# Exploring a minibinder's interface with a phospholipase D family protein

The binder covered a patch of helices and loops on a phospholipase D family protein from Enterobacterales. This surface offered exposed tyrosines, a loop rich in small polar residues, and several positive charges.

Target sequence: MMNRRVLYTRLRAALVLYTCSAGMVSANAATQPAPLDPGARVQVGFSPAGTAQQTVLDAIASARQEVLVAAFNFTSRPVAKALLDAKKRGVEVRVVADKKANSNYTAVTYLANQGVAVALNDNYKYMHQKFLVVDGQSVETGSFNYSAGAAKSSNAENVIWLINVPSVAAQYRQEFVRLWQESTPLSPRY

Starting binder sequence: DDDDEDFLESFKKFIREGLRAAGMKDPDSVDFKNVDSDALIAQFPGASPSFLFFLRDFLPEEQSR

The two are predicted to dock like this:
């Protein structure tokens, strides 16, 4: 029969192993207000003024390593071109988009045919997020669907681009990874 | 630049494939710069809503009154 000291030691060891093994918590959990990263900068844009689309294009053009895109509607020719130009520069480009908002013969299927890694998400009524994560260092977000309607005079849109914000970008990158892992890859049409 | 022209032609080719899949017999005949966008889209009432939204985004805006 095991004495109380041996049982206590085994219970403490099991608890330590449990806490070490279970210590990984997703960074997608809600956080508290924090100071912005030192040296953070910001650009904002609006439609119909045209600065929302320009801010999105500026964010993609800045990319040197990676662009992650979460999208609802993706129909924009200029945004698709910017992503392909980034890919030509050697930037890793990934797109997760709402499945119901992006059927065959749309911009995301075109991007997949051009070798961009695309996945479609059908796990929500709307996968309604609209953001970029660039180089693990910056984030663009707002109301702007990556569409001509969001760029043109028919829509009022807002965009914010947070620059040099690795702590914010890490949270958005984790959200992108969560969406990506539950999505279905879109195969090129060959 | 030259890359813009190559991209645009590739993009148009893809859109013409979508028009063919929606039932258009001669998608190569479409002049995207001068087409009546409402008239073209009206030809495909059974096509997927997201394809029609994508097509509308590419086509010229409505003519001014």
């Amino acid at each position: 029969m095991m004495n109380r000291r041996v049982l206590y030691t085994r219970l403490r060891a099991a608890l330590v192993l449990y806490t070490c093994s279970a210590g990984m918590v997703s960074a997608n959990a809600a956080t508290q207000p924090a100071p912005l990263d030192p040296g953070a900068r910001v650009q904002v844009g609006f439609s119909p003024a045209g600065t929302a689309q320009q801010t999105v294009l500026d964010a993609i053009a800045s990319a040197r390593q990676e662009v992650l895109v979460a999208a609802f509607n993706f129909t924009s020719r200029p945004v698709a071109k910017a992503l392909l130009d980034a890919k030509k520069r050697g930037v890793e480009v990934r797109v997760v988009a709402d499945k119901k908002a992006n059927s065959n013969y749309t911009a995301v299927t075109y991007l997949a045919n051009q070798g961009v890694a695309v996945a479609l998400n059908d796990n929500y009524k709307y996968m309604h997020q609209k953001f970029l994560v660039v180089d693990g260092q910056s984030v663009e977000t707002g109301s702007f669907n990556y569409s001509a309607g969001a760029a043109k005079s028919s829509n009022a849109e807002n965009v914010i681009w947070l620059i040099n914000v690795p702590s914010v970008a890490a949270q958005y990158r984790q959200e992108f990874v969560r969406l990506w892992q539950e999505s279905t890859p879109l195969s090129p049409r060959y | 630049d030259d890359d813009d022209e190559d991209f645009l032609e590739s993009f148009k080719k893809f859109i013409r494939e979508g028009l063919r899949a929606a039932g258009m017999k001669d998608p190569d005949s479409v002049d995207f710069k001068n087409v009546d966008s409402d008239a073209l889209i009206a030809q495909f009432p059974g096509a997927s809503p997201s394809f029609l939204f994508f097509l509308r985004d590419f086509l010229p805006e409505e003519q001014s009154r």

All structures and outcomes here were computed, and none was measured in a laboratory.

The binder had 65 residues, so every higher residue number below belongs to the target. Binder helix 1 lay across target R77, Y110 and Y105, while helix 3 ran from target S103 past T75 toward A148 and K152. Each candidate was made from, and compared with, the best sequence so far, called the working design.

## 1. Candidate F14H + F53L

Binder F14 rested against target Y105, T106, T109 and Y110, and binder F53 against N73 and T75. As a result of F14H + F53L, predicted affinity was gained, and this became the working design.

H14 kept most of the ring packing and added hydrogen bonds to T109, Y190 and the backbones of T106 and Y110. L53 retained both partners. A ring with polar atoms plausibly suited the site at position 14, although neither change was tested alone.

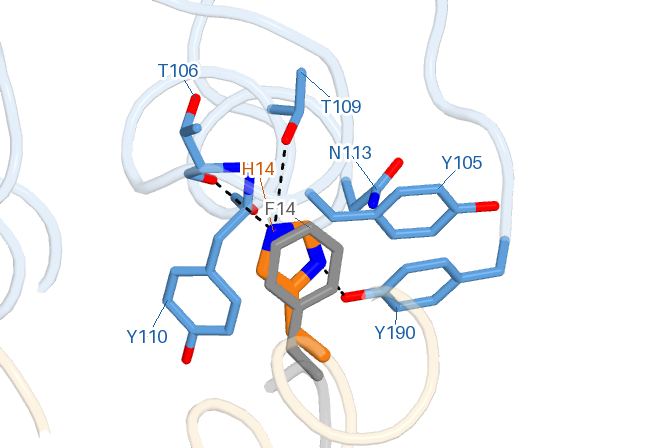
F14H, with the old side chain gray, the new one orange, and target residues including Y105, T109, Y110 and Y190 blue. Each close-up shows one of several predicted models, with close polar atoms joined by dashes; some don't hold up in repeat predictions, and the text doesn't count them.

## 2. Candidate K12R

Binder K12 had no lasting contact with the target. Following K12R, the modelled complex showed impaired binding, and the change was dropped.

R12 found no partner either. Helix 3 lost some contacts, but nothing at position 12 explained why.

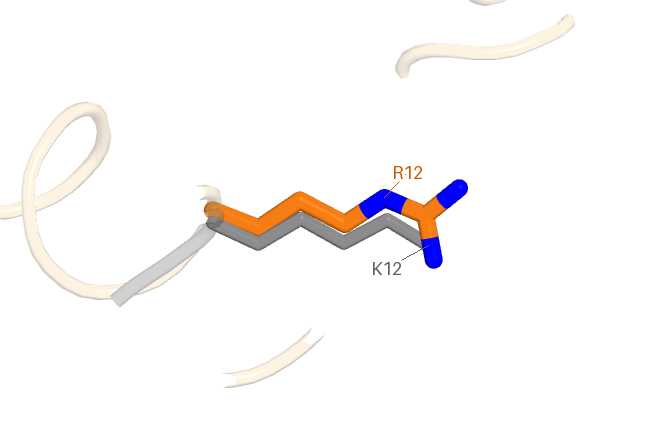
K12R, with no target residue near enough to draw.

## 3. Candidate S10D + K13Q

Binder S10 touched and hydrogen-bonded to target Y110, while K13 had no consistent partner. S10D + K13Q appeared to impair predicted binding and was set aside.

D10 kept the Y110 contacts and added a hydrogen bond to Q114. However, binder H14 lost its bond to the Y110 backbone, and E61 its salt bridge to R77, which may have outweighed the gain.

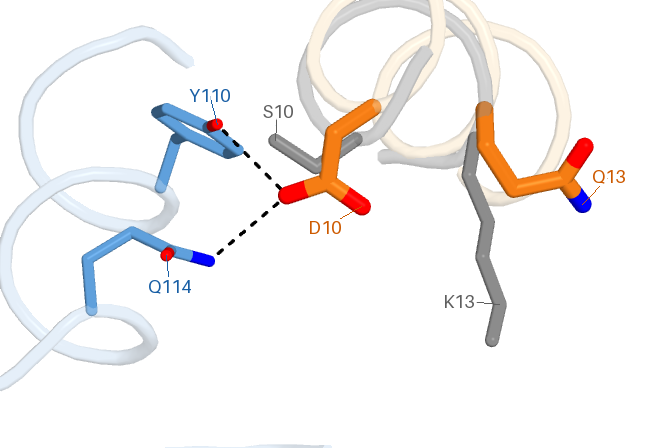
S10D + K13Q with target Y110 and Q114.

## 4. Candidate S10H

This change put a ring in place of the serine that bonded to target Y110. For the S10H variant, the computed strength of binding shrank, so serine stayed.

H10 touched Y110 without a hydrogen bond, and binder E61 and E62 lost their salt bridges to R77. The small hydroxyl probably fitted this spot better.

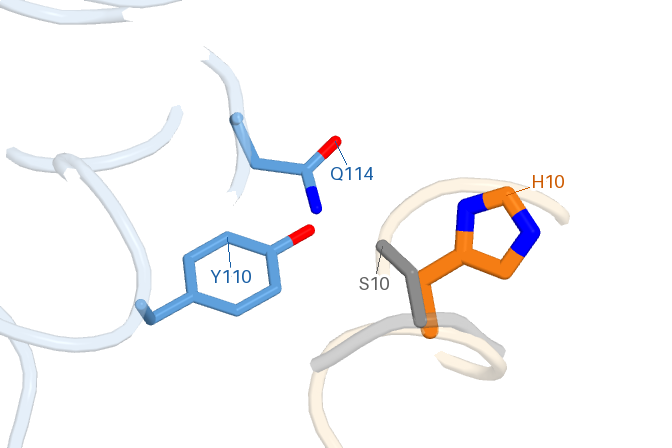
S10H with target Y110 and Q114.

## 5. Candidate E17L + G18V

Binder E17 leaned on target Y105, which G18 only grazed. As a result of E17L + G18V, much predicted affinity was lost, and the pair was discarded.

The binder could not be placed reliably, leaving no contacts to interpret. Crowding by valine where glycine had no side chain was one possible cause.

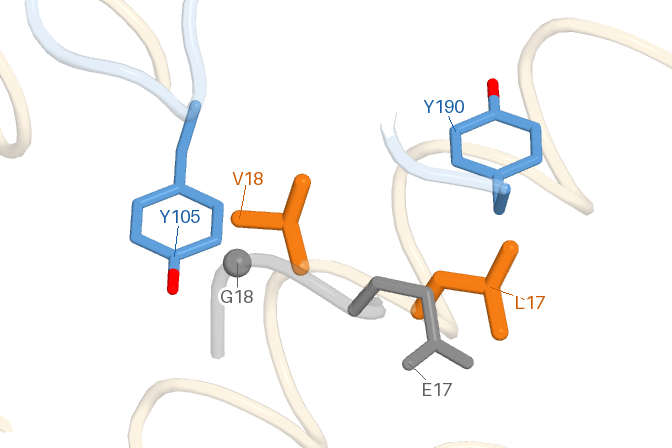
E17L + G18V with target Y105 and Y190.

## 6. Candidate G18Y

Here binder G18, at the edge of target Y105, changed alone. Following G18Y, the complex showed greatly impaired predicted binding, and glycine was retained.

Y18 lay against Y105, but binder H14 lost its hydrogen bonds to T109, Y190 and the Y110 backbone. The added bulk likely pushed helix 1 out of position.

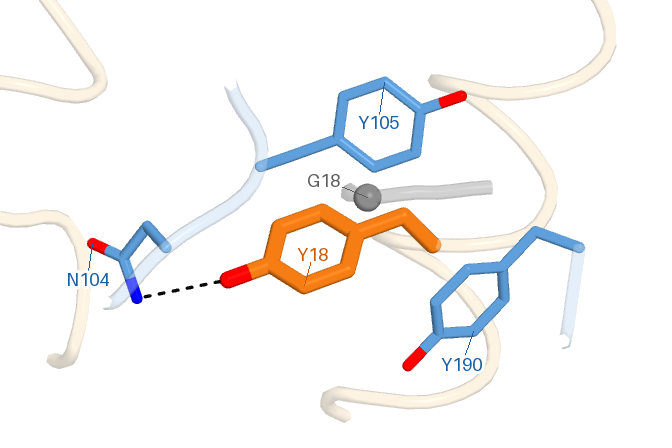
G18Y with target N104, Y105 and Y190, the old binder overlaid on the new pose.

## 7. Candidate E17W + G18K

Both binder residues beside target Y105 became larger. E17W + G18K appeared to impair modelled binding severely and was not kept.

No dependable bound arrangement emerged. The result fitted a shortage of room at position 18, though tryptophan may also have contributed.

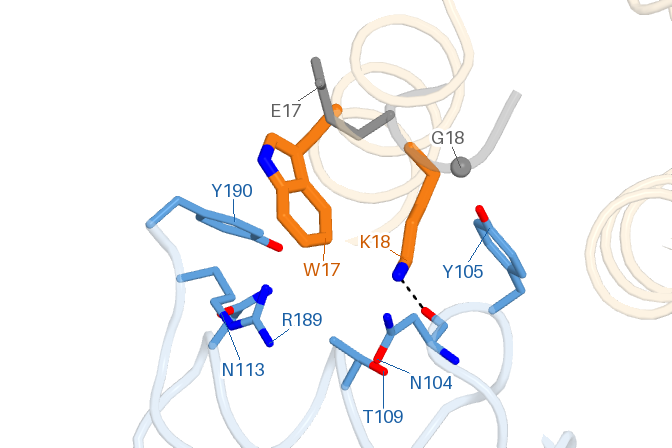
E17W + G18K with target residues including N104, Y105, T109 and Y190.

## 8. Candidate E17M + F54Y

Binder E17 touched target Y105, and F54 nestled among T75, Y105, T106 and A107. For the E17M + F54Y variant, predicted binding strength shrank sharply, and the working design stood.

M17 touched Y105 and Y190, and Y54 kept its neighbours, so the contacts did not explain the loss. Burying tyrosine's hydroxyl without a partner could have been costly, but that change was not isolated.

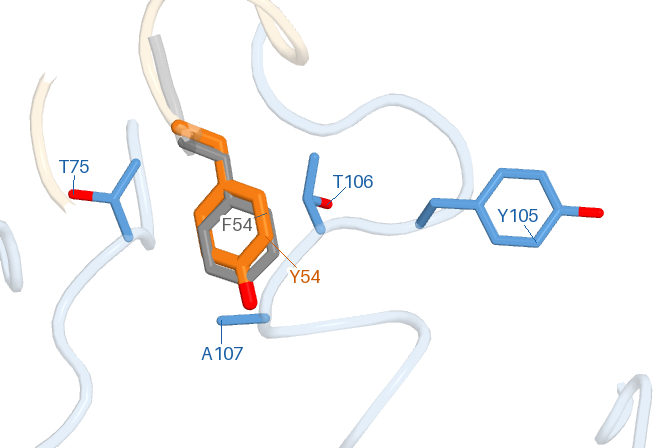
F54Y with target T75, Y105, T106 and A107.

## 9. Candidate F54L + F58H

Binder F54 bridged target T75 and the Y105–A107 stretch, while F58 just brushed R77. As a result of F54L + F58H, computed affinity fell steeply, and both changes were dropped.

H58 hydrogen-bonded to R77, but L54 no longer reached Y105 or A107. Leucine probably left part of the ring's space unfilled.

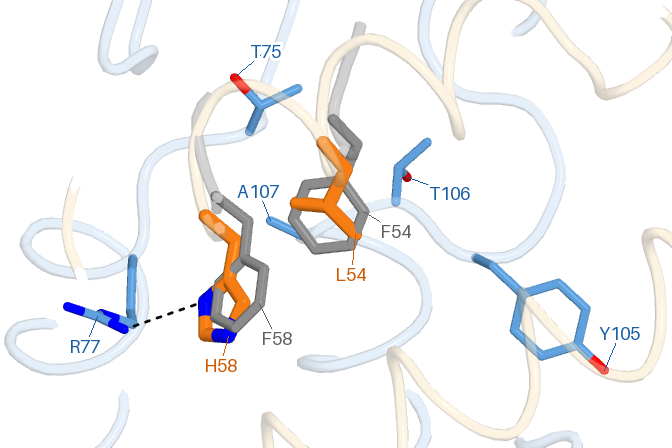
F54L + F58H with target T75, R77, Y105, T106 and A107.

## 10. Candidate L8I + F11M

Binder L8 and F11 both pressed against target R77, and F11 also met Y110. Following L8I + F11M, the complex showed much weaker predicted binding, and the pair was rejected.

I8 scarcely reached R77, and M11 kept only Y110. Binder E61 and E62 also lost their salt bridges to R77, suggesting that the original packing helped position this arginine.

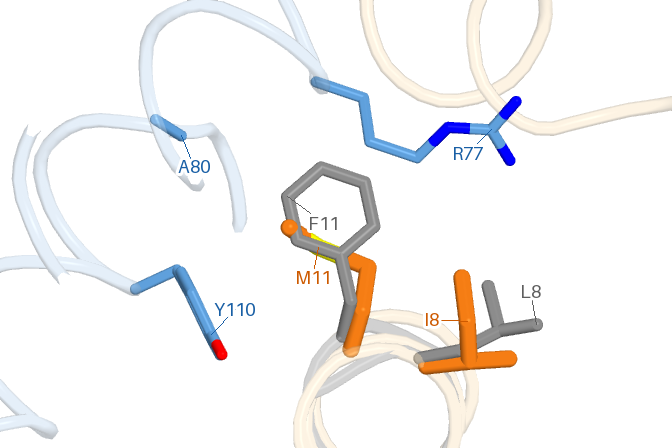
L8I + F11M with target R77, A80 and Y110.

## 11. Candidate F7L + S50N

Binder F7 contacted target R77, K81, L84 and Y110. Binder S50 sat against A101 and N102 and hydrogen-bonded to S103. F7L + S50N appeared to impair predicted binding greatly and was discarded.

The binder's placement became uncertain. Either shrinking the ring or enlarging the serine could have been responsible.

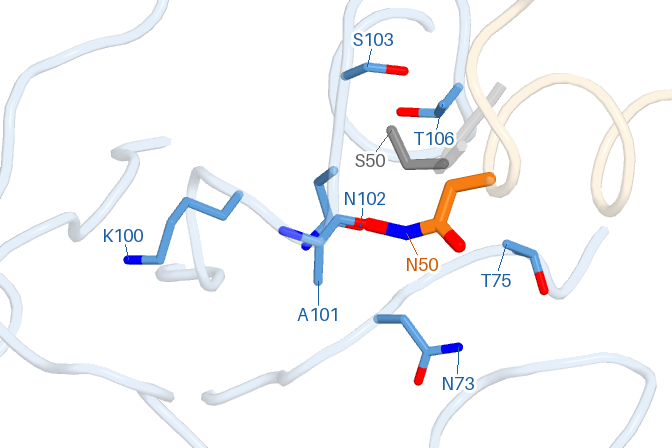
S50N with target residues including A101, N102 and S103.

## 12. Candidate F11E

Binder F11 lay against target R77 and Y110. For the F11E variant, modelled binding strength shrank, so phenylalanine remained.

E11 formed a salt bridge with R77 and still touched Y110, but binder F7 lost contact with K81, L84 and Y110. The new charge pair apparently did not compensate for the disturbed packing.

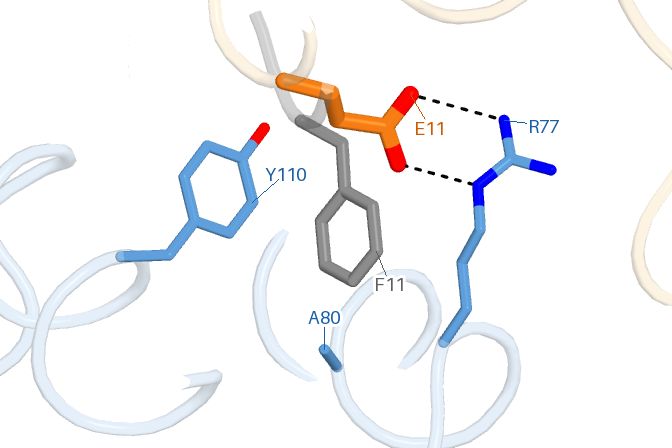
F11E with target R77, A80 and Y110.

## 13. Candidate E17L + F51N

Binder E17 and F51 both touched target Y105, and the F51 backbone hydrogen-bonded to S103. As a result of E17L + F51N, a great deal of predicted affinity was lost, and neither change was kept.

The modelled complex was too uncertain to read. Removing aromatic packing beside Y105 was a plausible but unproven cause.

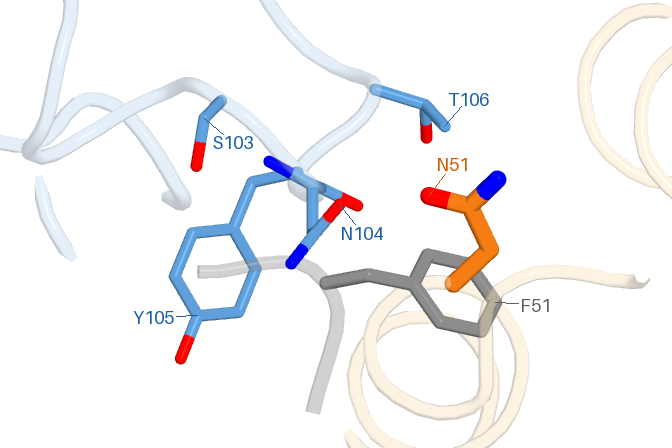
F51N with target S103, N104, Y105 and T106.

## 14. Candidate E17K

This change reversed the charge of a binder residue resting on target Y105. Following E17K, the complex showed essentially unchanged predicted binding, and the working design kept glutamate.

K17 still lay against Y105, suggesting that the side chain's carbon stem mattered more than its charge.

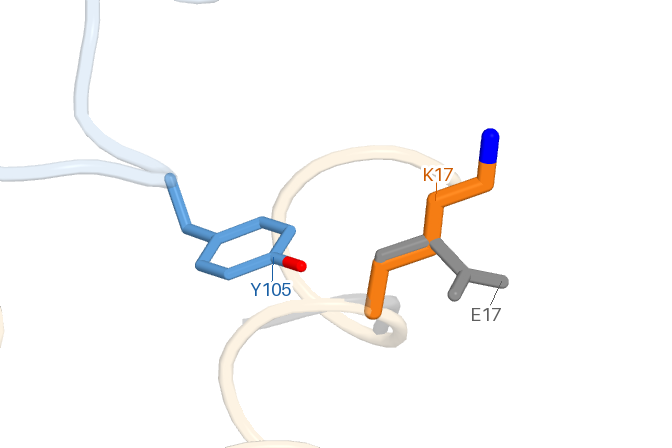
E17K with target Y105.

## 15. Candidate F51L

Binder F51 met target Y105 and bonded to S103 through its own backbone. F51L appeared to impair computed binding and was set aside.

L51 still touched Y105, but the hydrogen bond disappeared. The ring may have held the backbone in place for that bond.

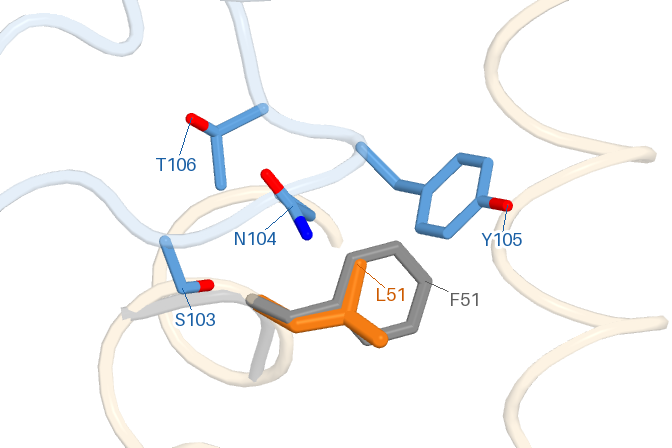
F51L with target S103, N104, Y105 and T106.

## 16. Candidate P60M

Binder P60, in helix 3, made no persistent target contact. For the P60M variant, predicted binding strength grew, and the change joined the working design.

M60 reached A148 and K152. Binder E61 gained contact with A148 while leaving R77, and S64 hydrogen-bonded to K152. Methionine likely extended the packed surface, and removing proline may have relaxed the helix.

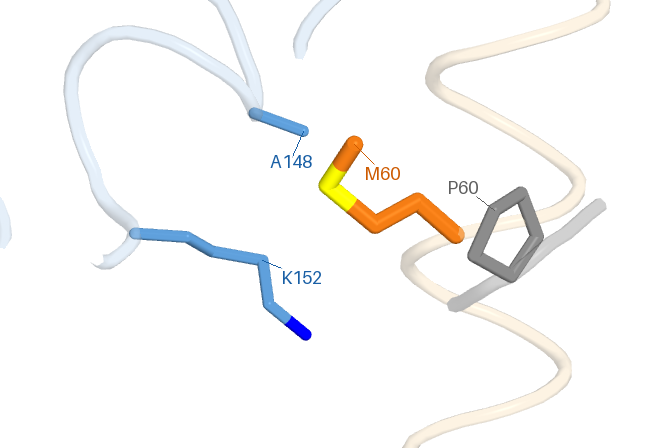
P60M with target A148 and K152.

## 17. Candidate S10H + E17A

Binder S10 hydrogen-bonded to target Y110, and E17 rested on Y105. As a result of S10H + E17A, predicted affinity was lost, and the pair was dropped.

Both new residues touched their respective tyrosines, but H10 again lacked the hydrogen bond, a likely contributor given candidate 4.

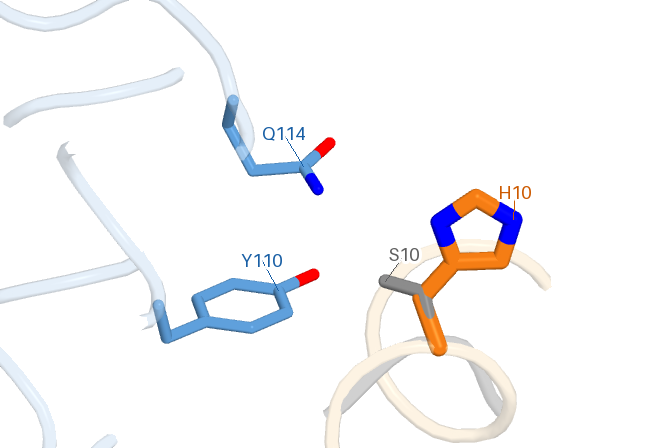
S10H with target Y110 and Q114.

## 18. Candidate K12R + I15V

Neither binder K12 nor I15 consistently touched the target. Following K12R + I15V, the complex showed improved predicted binding, and both changes entered the working design.

V15 stayed clear of the target, and R12 sat near target R77, normally an unfavorable pairing of like charges. Binder E61 regained contact with R77 and bonded to its backbone, perhaps through a small rearrangement. K12R alone had fared worse earlier, so its effect may have depended on V15 or M60, or the gain may have come from I15V.

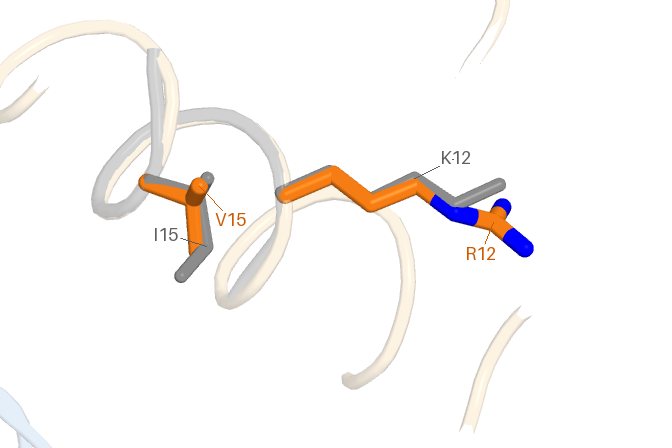
K12R + I15V, with no target residue near enough to draw.

## What the target wanted from a binder

The best design overall carried K12R + F14H + I15V + F53L + P60M. It was predicted to bind far better than the start, with a confidently modelled interface.

Final binder sequence: DDDDEDFLESFRKHVREGLRAAGMKDPDSVDFKNVDSDALIAQFPGASPSFLLFLRDFLMEEQSR

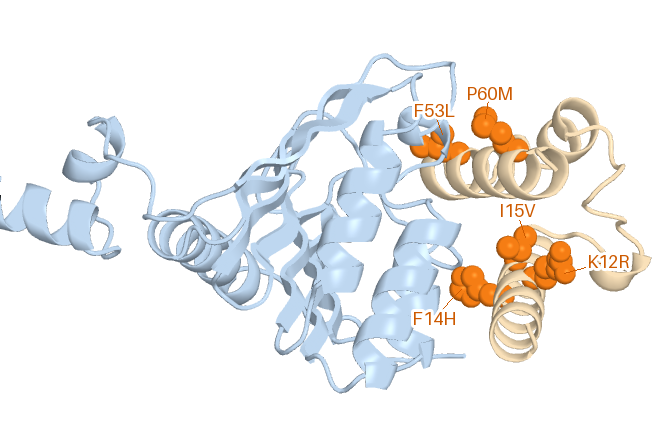
The final complex, with the target pale blue, the binder pale orange, and side chains differing from the start as orange spheres.

The predictions favored an aromatic core: binder F7 and F11 against target R77 and Y110, with L8 alongside, and F51 and F54 around Y105. The evidence was most direct for F11 and F51, which were changed alone.

Around that core, they favored serine at binder position 10, a hydrogen-bonding histidine at 14 (tested only with L53), and methionine at 60 to reach target A148 and K152. The best design also kept binder S48 and S50 bonded to target S103, D57 bonded to T75, and acidic D4 and E62 paired with K81 and R77. Position 17 accepted either charge.

The predictions argued against replacing binder G18 with anything bulky, putting histidine at position 10, or trading core phenylalanines for smaller or more polar residues. A new hydrogen bond or salt bridge was often not enough when existing contacts gave way.